Student: What is the target, and where does the binder sit?

Tutor: It is a MarR family transcriptional regulator. The site spans helices, strands and loops, and is rich in positively charged side chains.

Student: The target sequence is MTTRWLTPEEQRAWRAYIAATHLLEDALDRQLQQDAGMPHLYYSILATLSEAPGRQLRMTDLAEALKITRSRLTYAVNRLEKDGLVRRESCRSDKRGSIAVLTDEGMAEVERAAPGHVETVRATLFDHLSEEQVGQLEEICGRITRALEGEEGARPAADDVPWRRRSSPPPCS

The starting minibinder, our first baseline, is GSGFFEEILEEFDSFDDLIAYLDDLYDELEEIIDSGASDEAKELFKEFDEYYSKLVESVYDKDDEKAEYYYELFLELYKLISQ

In silico complex, binder last:
Amino acid sequence: MTTRWLTPEEQRAWRAYIAATHLLEDALDRQLQQDAGMPHLYYSILATLSEAPGRQLRMTDLAEALKITRSRLTYAVNRLEKDGLVRRESCRSDKRGSIAVLTDEGMAEVERAAPGHVETVRATLFDHLSEEQVGQLEEICGRITRALEGEEGARPAADDVPWRRRSSPPPCS
Amino acid sequence: GSGFFEEILEEFDSFDDLIAYLDDLYDELEEIIDSGASDEAKELFKEFDEYYSKLVESVYDKDDEKAEYYYELFLELYKLISQ
């Protein structure tokens, strides 16, 4: 037998980590669906663009920043473009690929949704942690991220792609 | 009757494998363009990017007819640019 089974302490930490990540993602998704009418990924795209120089990024750079595949990002950006929150620009010179640009409507949506989203992130996660634990969380997650990227960046599983998903329409008016 | 996705899954083991294939081809051409392509190749790449976008959307929406249409156009432009 060659399997290096988890120790009891590692097993407990593993179960806690998996449960926390599932519950946290569900809570953030529900909050953004209720308050902004969009999935967490879509909000993350808008927020990332809002913080980028010129409120734009190449599609390749945006996918890397979000740690998702090009195809998954493309599908999400297509949806956001149909909603008028993002637009695409073609490279005009010798620059590479499509650029995703946050529209004025997209920026307004981030500004509207950000306070409630931050309050939810605080209530679900950071209000429960000491300052030391926040630093440890950053270090732990950073180690995991670097290890996975060192294996030539495992792509998110395609089963996370929103096939056939339809979010509720946002309120219109 | 059999559709495009049924035929594609005979060639690929899964939708994940199809998506990975499309992304690999896109990455290959992007690298060619980044390394100093002609103005003609850059114009073709803009069209290729549009077909990629429509193809990906069609695959995710399970629109068999549109996926077939854009898959053929995507591959045609890939061949032209990668020559």

How are substitutions judged?

Tutor: Every structure and outcome here is computed from a prediction of the interface, not measured.

Student: Would the binder substitutions Y26M, Y60R and D61W weaken or strengthen binding?

Tutor: Weaken it greatly, by prediction, leaving no reliable pose. In the baseline, Tyr26 in helix 2 rests against target Arg70. In helix 3, Tyr60 touches target Tyr75, while Asp61 hydrogen-bonds to that ring's hydroxyl and pairs with target Arg79. Any of these could matter.

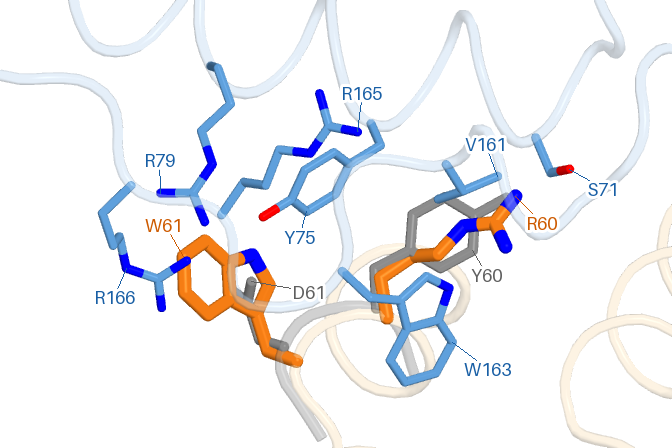
Y60R and D61W overlaid on the earlier pose near target Tyr75 and Arg79, with old side chains gray, new ones orange and target residues blue. Throughout, dashed lines are the polar contacts of just the one model drawn; the text counts only contacts that most of the models share.

Student: Does D23Q with E30N and F45L retain, exceed or fall short of baseline binding?

Tutor: It is predicted to fall far short, with no dependable placement. Binder Asp23 hydrogen-bonds to target Ser71, and Glu30 engages target Thr60 and Arg70; Phe45 only grazes target Gly97. Removing two negative charges from helix 2 may hurt on this positive surface.

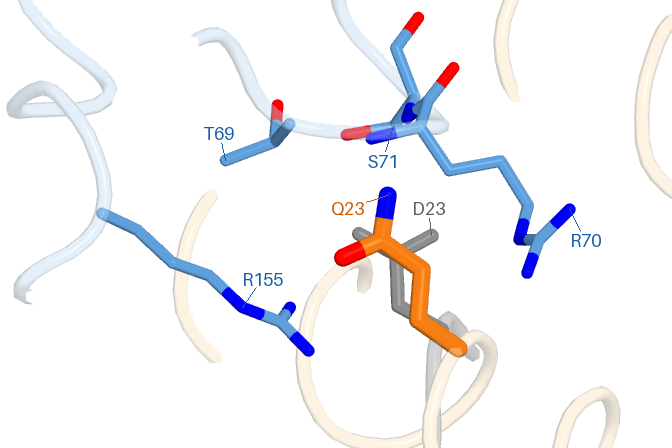
D23Q overlaid on the earlier pose near target Arg70 and Ser71.

Student: True or false: D23E with Y26K would outperform the baseline.

Tutor: False; it is expected to do far worse, and its pose is uncertain. Glutamate lengthens the side chain serving target Ser71, while lysine could repel target Arg70 where tyrosine packed.

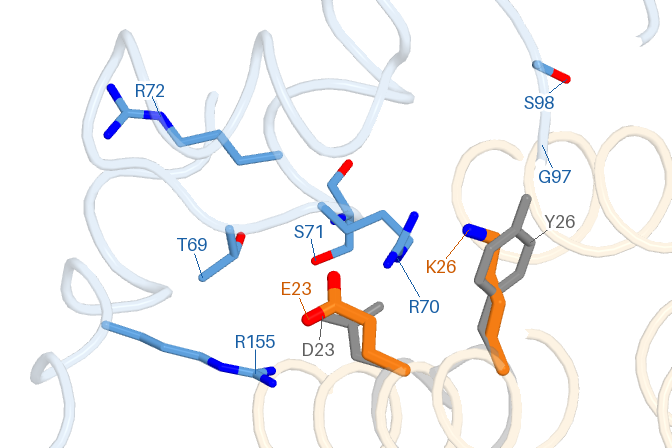
D23E and Y26K overlaid on the earlier pose near target Arg70 and Ser71.

Student: Weaker or stronger with A20V, D23S and K62P?

Tutor: Much weaker, the prediction says, with no settled pose. Of these binder residues, only Asp23 has a steady target contact, though proline at loop position 62 might also disturb the fold.

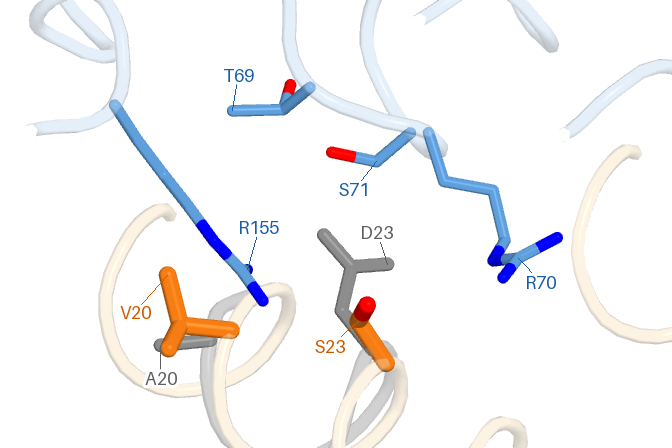
D23S and A20V overlaid on the earlier pose near target Arg70 and Ser71.

Student: Does D23V with S53P retain baseline binding?

Tutor: It falls far short in the prediction, without a trustworthy pose. Valine's side chain cannot hydrogen-bond to target Ser71. Proline removes binder Ser53's hydroxyl, from a position bonded to target Asn78 and Arg88, and may kink helix 3.

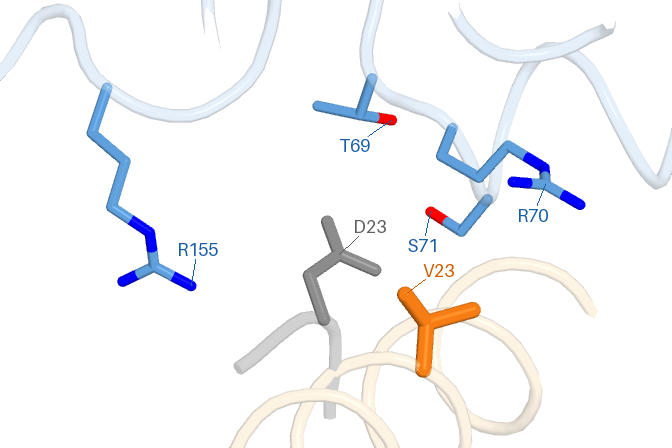
D23V near target Arg70 and Ser71.

Student: True or false: D61E would beat the baseline.

Tutor: False; a tie is predicted. Glutamate keeps the salt bridge to target Arg79 and, in a shifted pose, trades the hydrogen bond with target Tyr75 for packing. The original baseline stays.

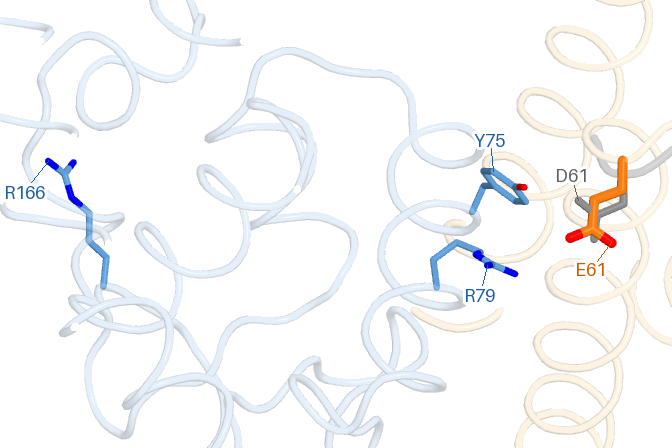
D61E near target Tyr75 and Arg79.

Student: Would E57V bind more weakly or more strongly?

Tutor: More strongly, by prediction, so it becomes the baseline. Position 57 in helix 3 gives up a salt bridge to target Lys82 and settles against target Tyr75 and Asn78. Binder Asp49 gains a salt bridge to target Arg88, while Ser53 loses a hydrogen bond to Asn78. Compact hydrophobic packing may be worth more here than the ion pair.

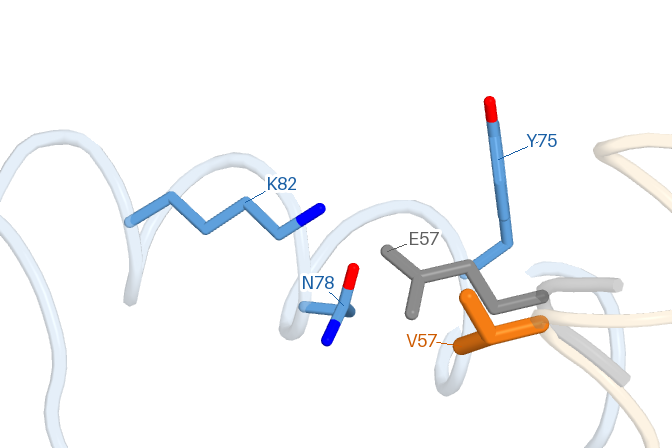
E57V near target Tyr75, Asn78 and Lys82.

Student: How does D27E with A41K and S82A measure up?

Tutor: It retains predicted binding, so the baseline stands. The pose shifts and binder position 27 loses its salt bridge to target Arg70, suggesting that bridge is dispensable. Positions 41 and 82 make no lasting target contact before or after.

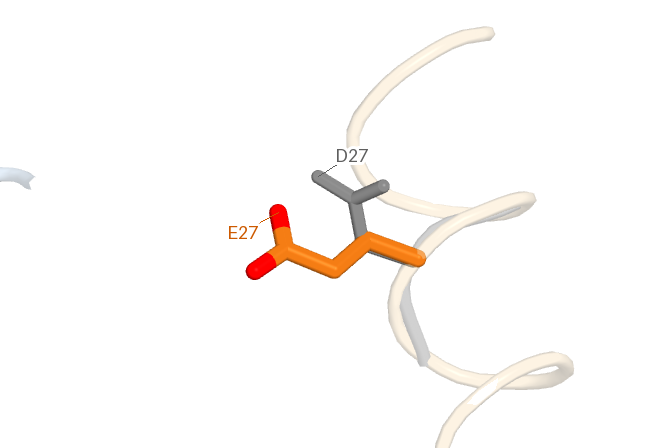
D27E, with the old binder overlaid on the new pose and no target residue near enough to draw.

Student: True or false: F45W, S53D and Y60T together would do better.

Tutor: False; predicted binding is far worse, and no convincing pose emerges. In the baseline's helix 3, Phe45 leans on target Arg96, Ser53 bonds to target Arg88, and Tyr60 covers target Ser71 and Tyr75. Enlarging one ring or removing the other could spoil the fit, as could the new charge.

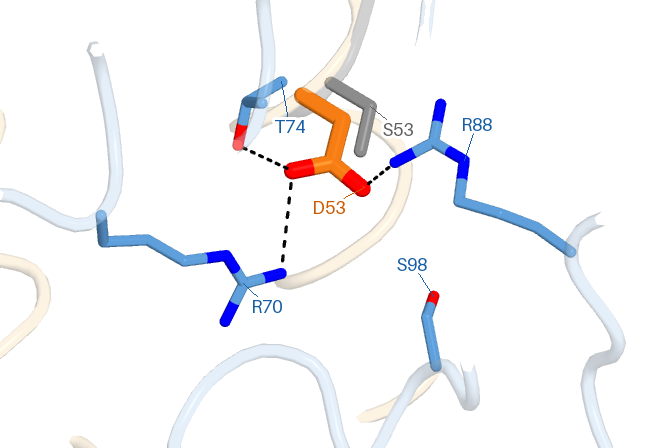
S53D near target Thr74 and Arg88.

Student: Weaker or stronger with E43D and D61E?

Tutor: Probably neither; the predictions are roughly equal, and neither substitution is kept. As the pose shifts, the shorter binder Asp43 loses hold of target Lys95. Binder Glu61 swaps hydrogen bonding for packing on target Tyr75 and reaches target Lys82, perhaps compensating.

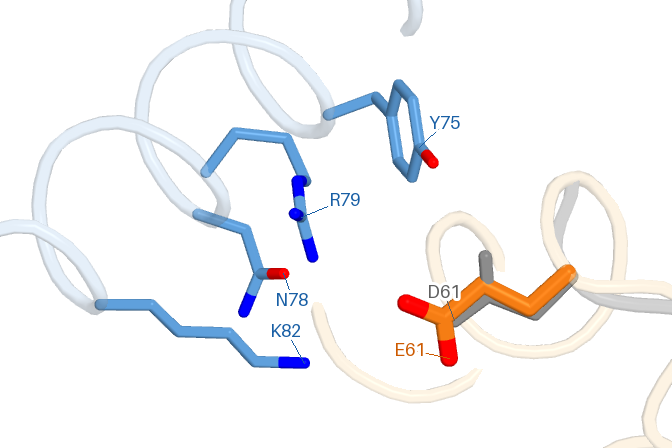
D61E near target Tyr75 and Lys82.

Student: Does F45H match, exceed or fall short of the baseline?

Tutor: It falls short in predicted binding. Binder Phe45 packs against target Arg96, whereas histidine merely brushes target Gly97 in a shifted pose. The larger, nonpolar ring probably suits arginine's long side chain better.

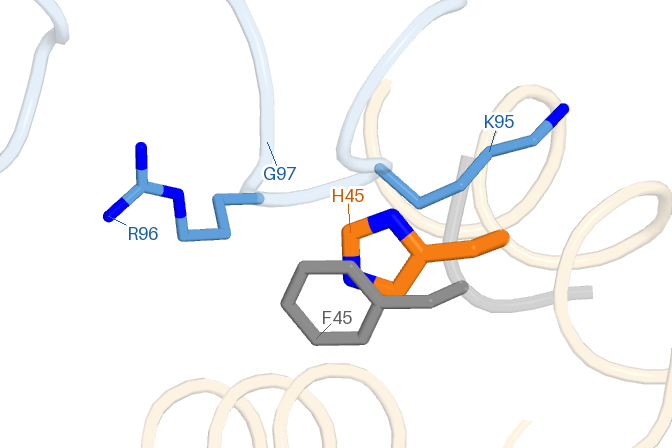
F45H near target Lys95, Arg96 and Gly97.

Student: True or false: I19L, D34Y and S53T would outperform the baseline.

Tutor: True, as predicted, and all three carry forward. In helix 2, Leu19 presses on target Ser71, which isoleucine only grazed, and Tyr34 replaces a salt bridge to target Arg96 with packing. Binder Thr53 keeps the hydrogen bond to target Arg88 and, with its extra methyl, packs against Arg88 and Thr74. The pose shifts, giving binder Asp23 more contact with Ser71. No single substitution can claim the gain.

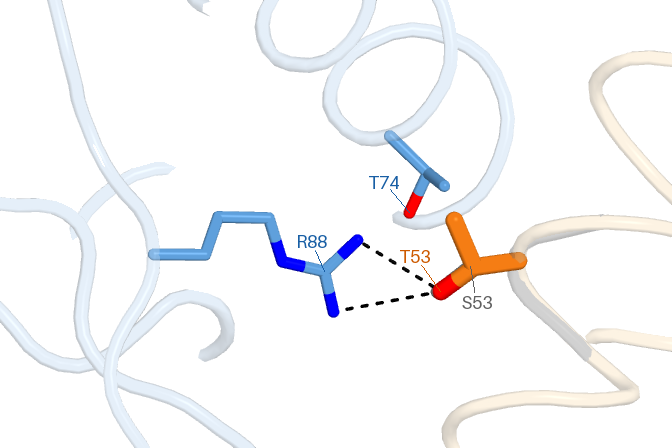
S53T near target Thr74 and Arg88, with the old binder overlaid on the new pose.

Student: Would I8V, Y21V and Y52K weaken or strengthen binding?

Tutor: The prediction is far weaker. Binder Tyr52 packs against target Arg70 and Thr74 and bonds to Ser71's backbone; lysine does none of this. The pose moves, and binder Asp23 abandons Ser71 for Arg70. Binder Val8 meets target Trp163, and position 21 moves from target Val161 to Pro156. Losing Tyr52 is the likeliest cause, though it is not isolated.

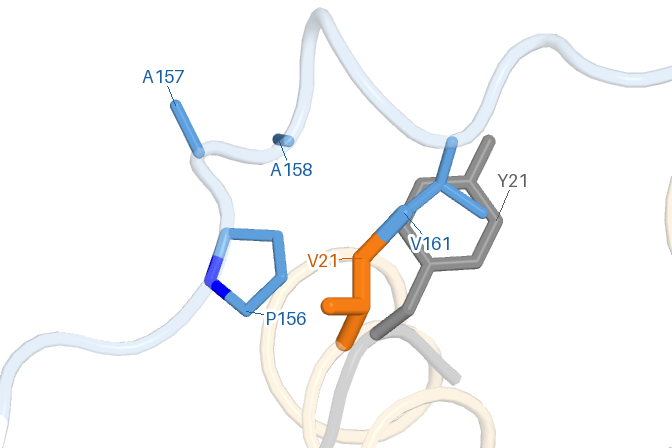
Y21V near target Pro156 and Val161, with the old binder overlaid on the new pose.

Student: On this baseline, does D61E alone retain binding or change it?

Tutor: It retains it, by prediction, and is not adopted. The pose shifts, and glutamate again exchanges the hydrogen bond to target Tyr75 for packing, adding a salt bridge to target Lys82. The two acids appear interchangeable.

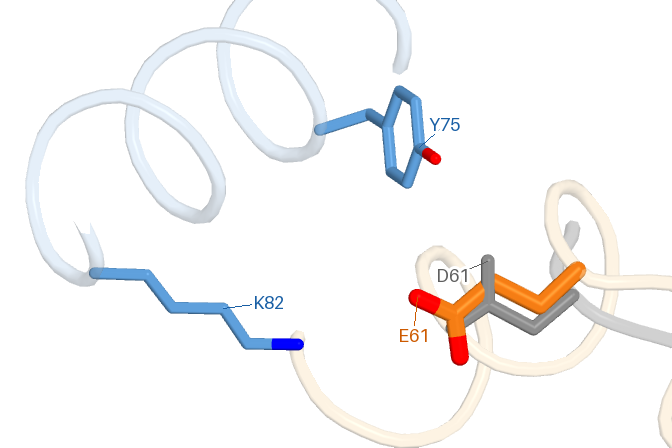
D61E near target Tyr75 and Lys82.

Student: True or false: D39E with K46V would outperform the baseline.

Tutor: True in the prediction, making this candidate the baseline. In helix 3, Val46 packs against target Lys95, where lysine had no steady contact; position 39 has none either way. The pose shifts, adding packing between binder Glu30 and target Thr60, and binder Glu43 and Lys95. Removing a positive charge near Lys95 plausibly helps, but the substitutions are not tested apart.

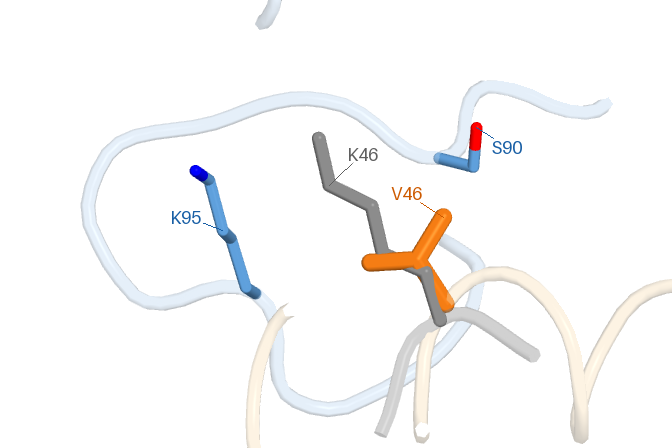
K46V near target Ser90 and Lys95.

Student: Weaker or stronger with E43D alone?

Tutor: Roughly equal in predicted strength, so binder Glu43 stays. Aspartate keeps the salt bridge to target Lys95 but loses the packing, which apparently adds little.

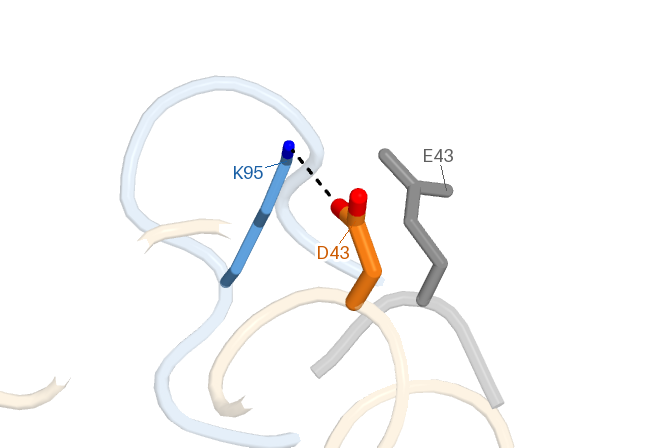
E43D near target Lys95.

Student: Which design comes out best?

Tutor: The one carrying I19L, D34Y, D39E, K46V, S53T and E57V. It is predicted to bind far better than the start, with a confidently modelled interface: GSGFFEEILEEFDSFDDLLAYLDDLYDELEEIIYSGASEEAKELFVEFDEYYTKLVVSVYDKDDEKAEYYYELFLELYKLISQ

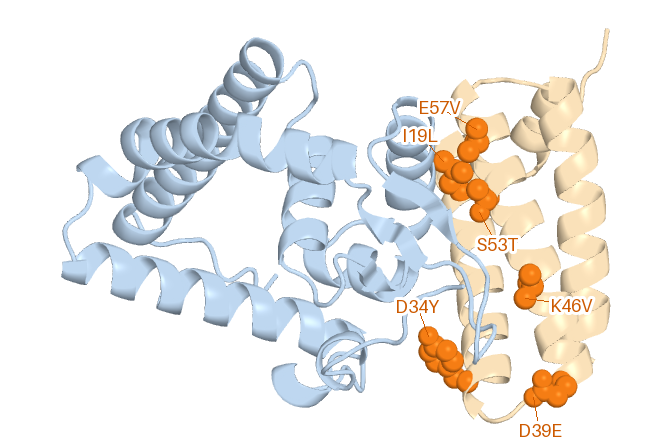
The final complex, target pale blue and binder pale orange, with side chains that differ from the start as orange spheres.

Student: What does this target want from a binder?

Tutor: The predictions favor helices 2 and 3 combining acidic side chains with close packing. Binder Asp23 bonds to target Ser71, Glu30 pairs with Arg70, and Asp49 with Arg88. Binder Tyr26 and Tyr52 rest on target Arg70, Phe45 and Tyr34 on Arg96, and Tyr60 on Tyr75.

Single substitutions give the clearest evidence: valine over glutamate at binder position 57, phenylalanine over histidine at 45, and either acid at 43 and 61. Leu19, Tyr34, Val46 and Thr53 add packing, but are favored only as parts of combinations.

The predictions discourage replacing Asp23, introducing proline into helix 3, and swapping Tyr26, Tyr52 or Tyr60 for positive residues facing this positive site. Those warnings all come from candidates with several substitutions, so individual blame remains uncertain.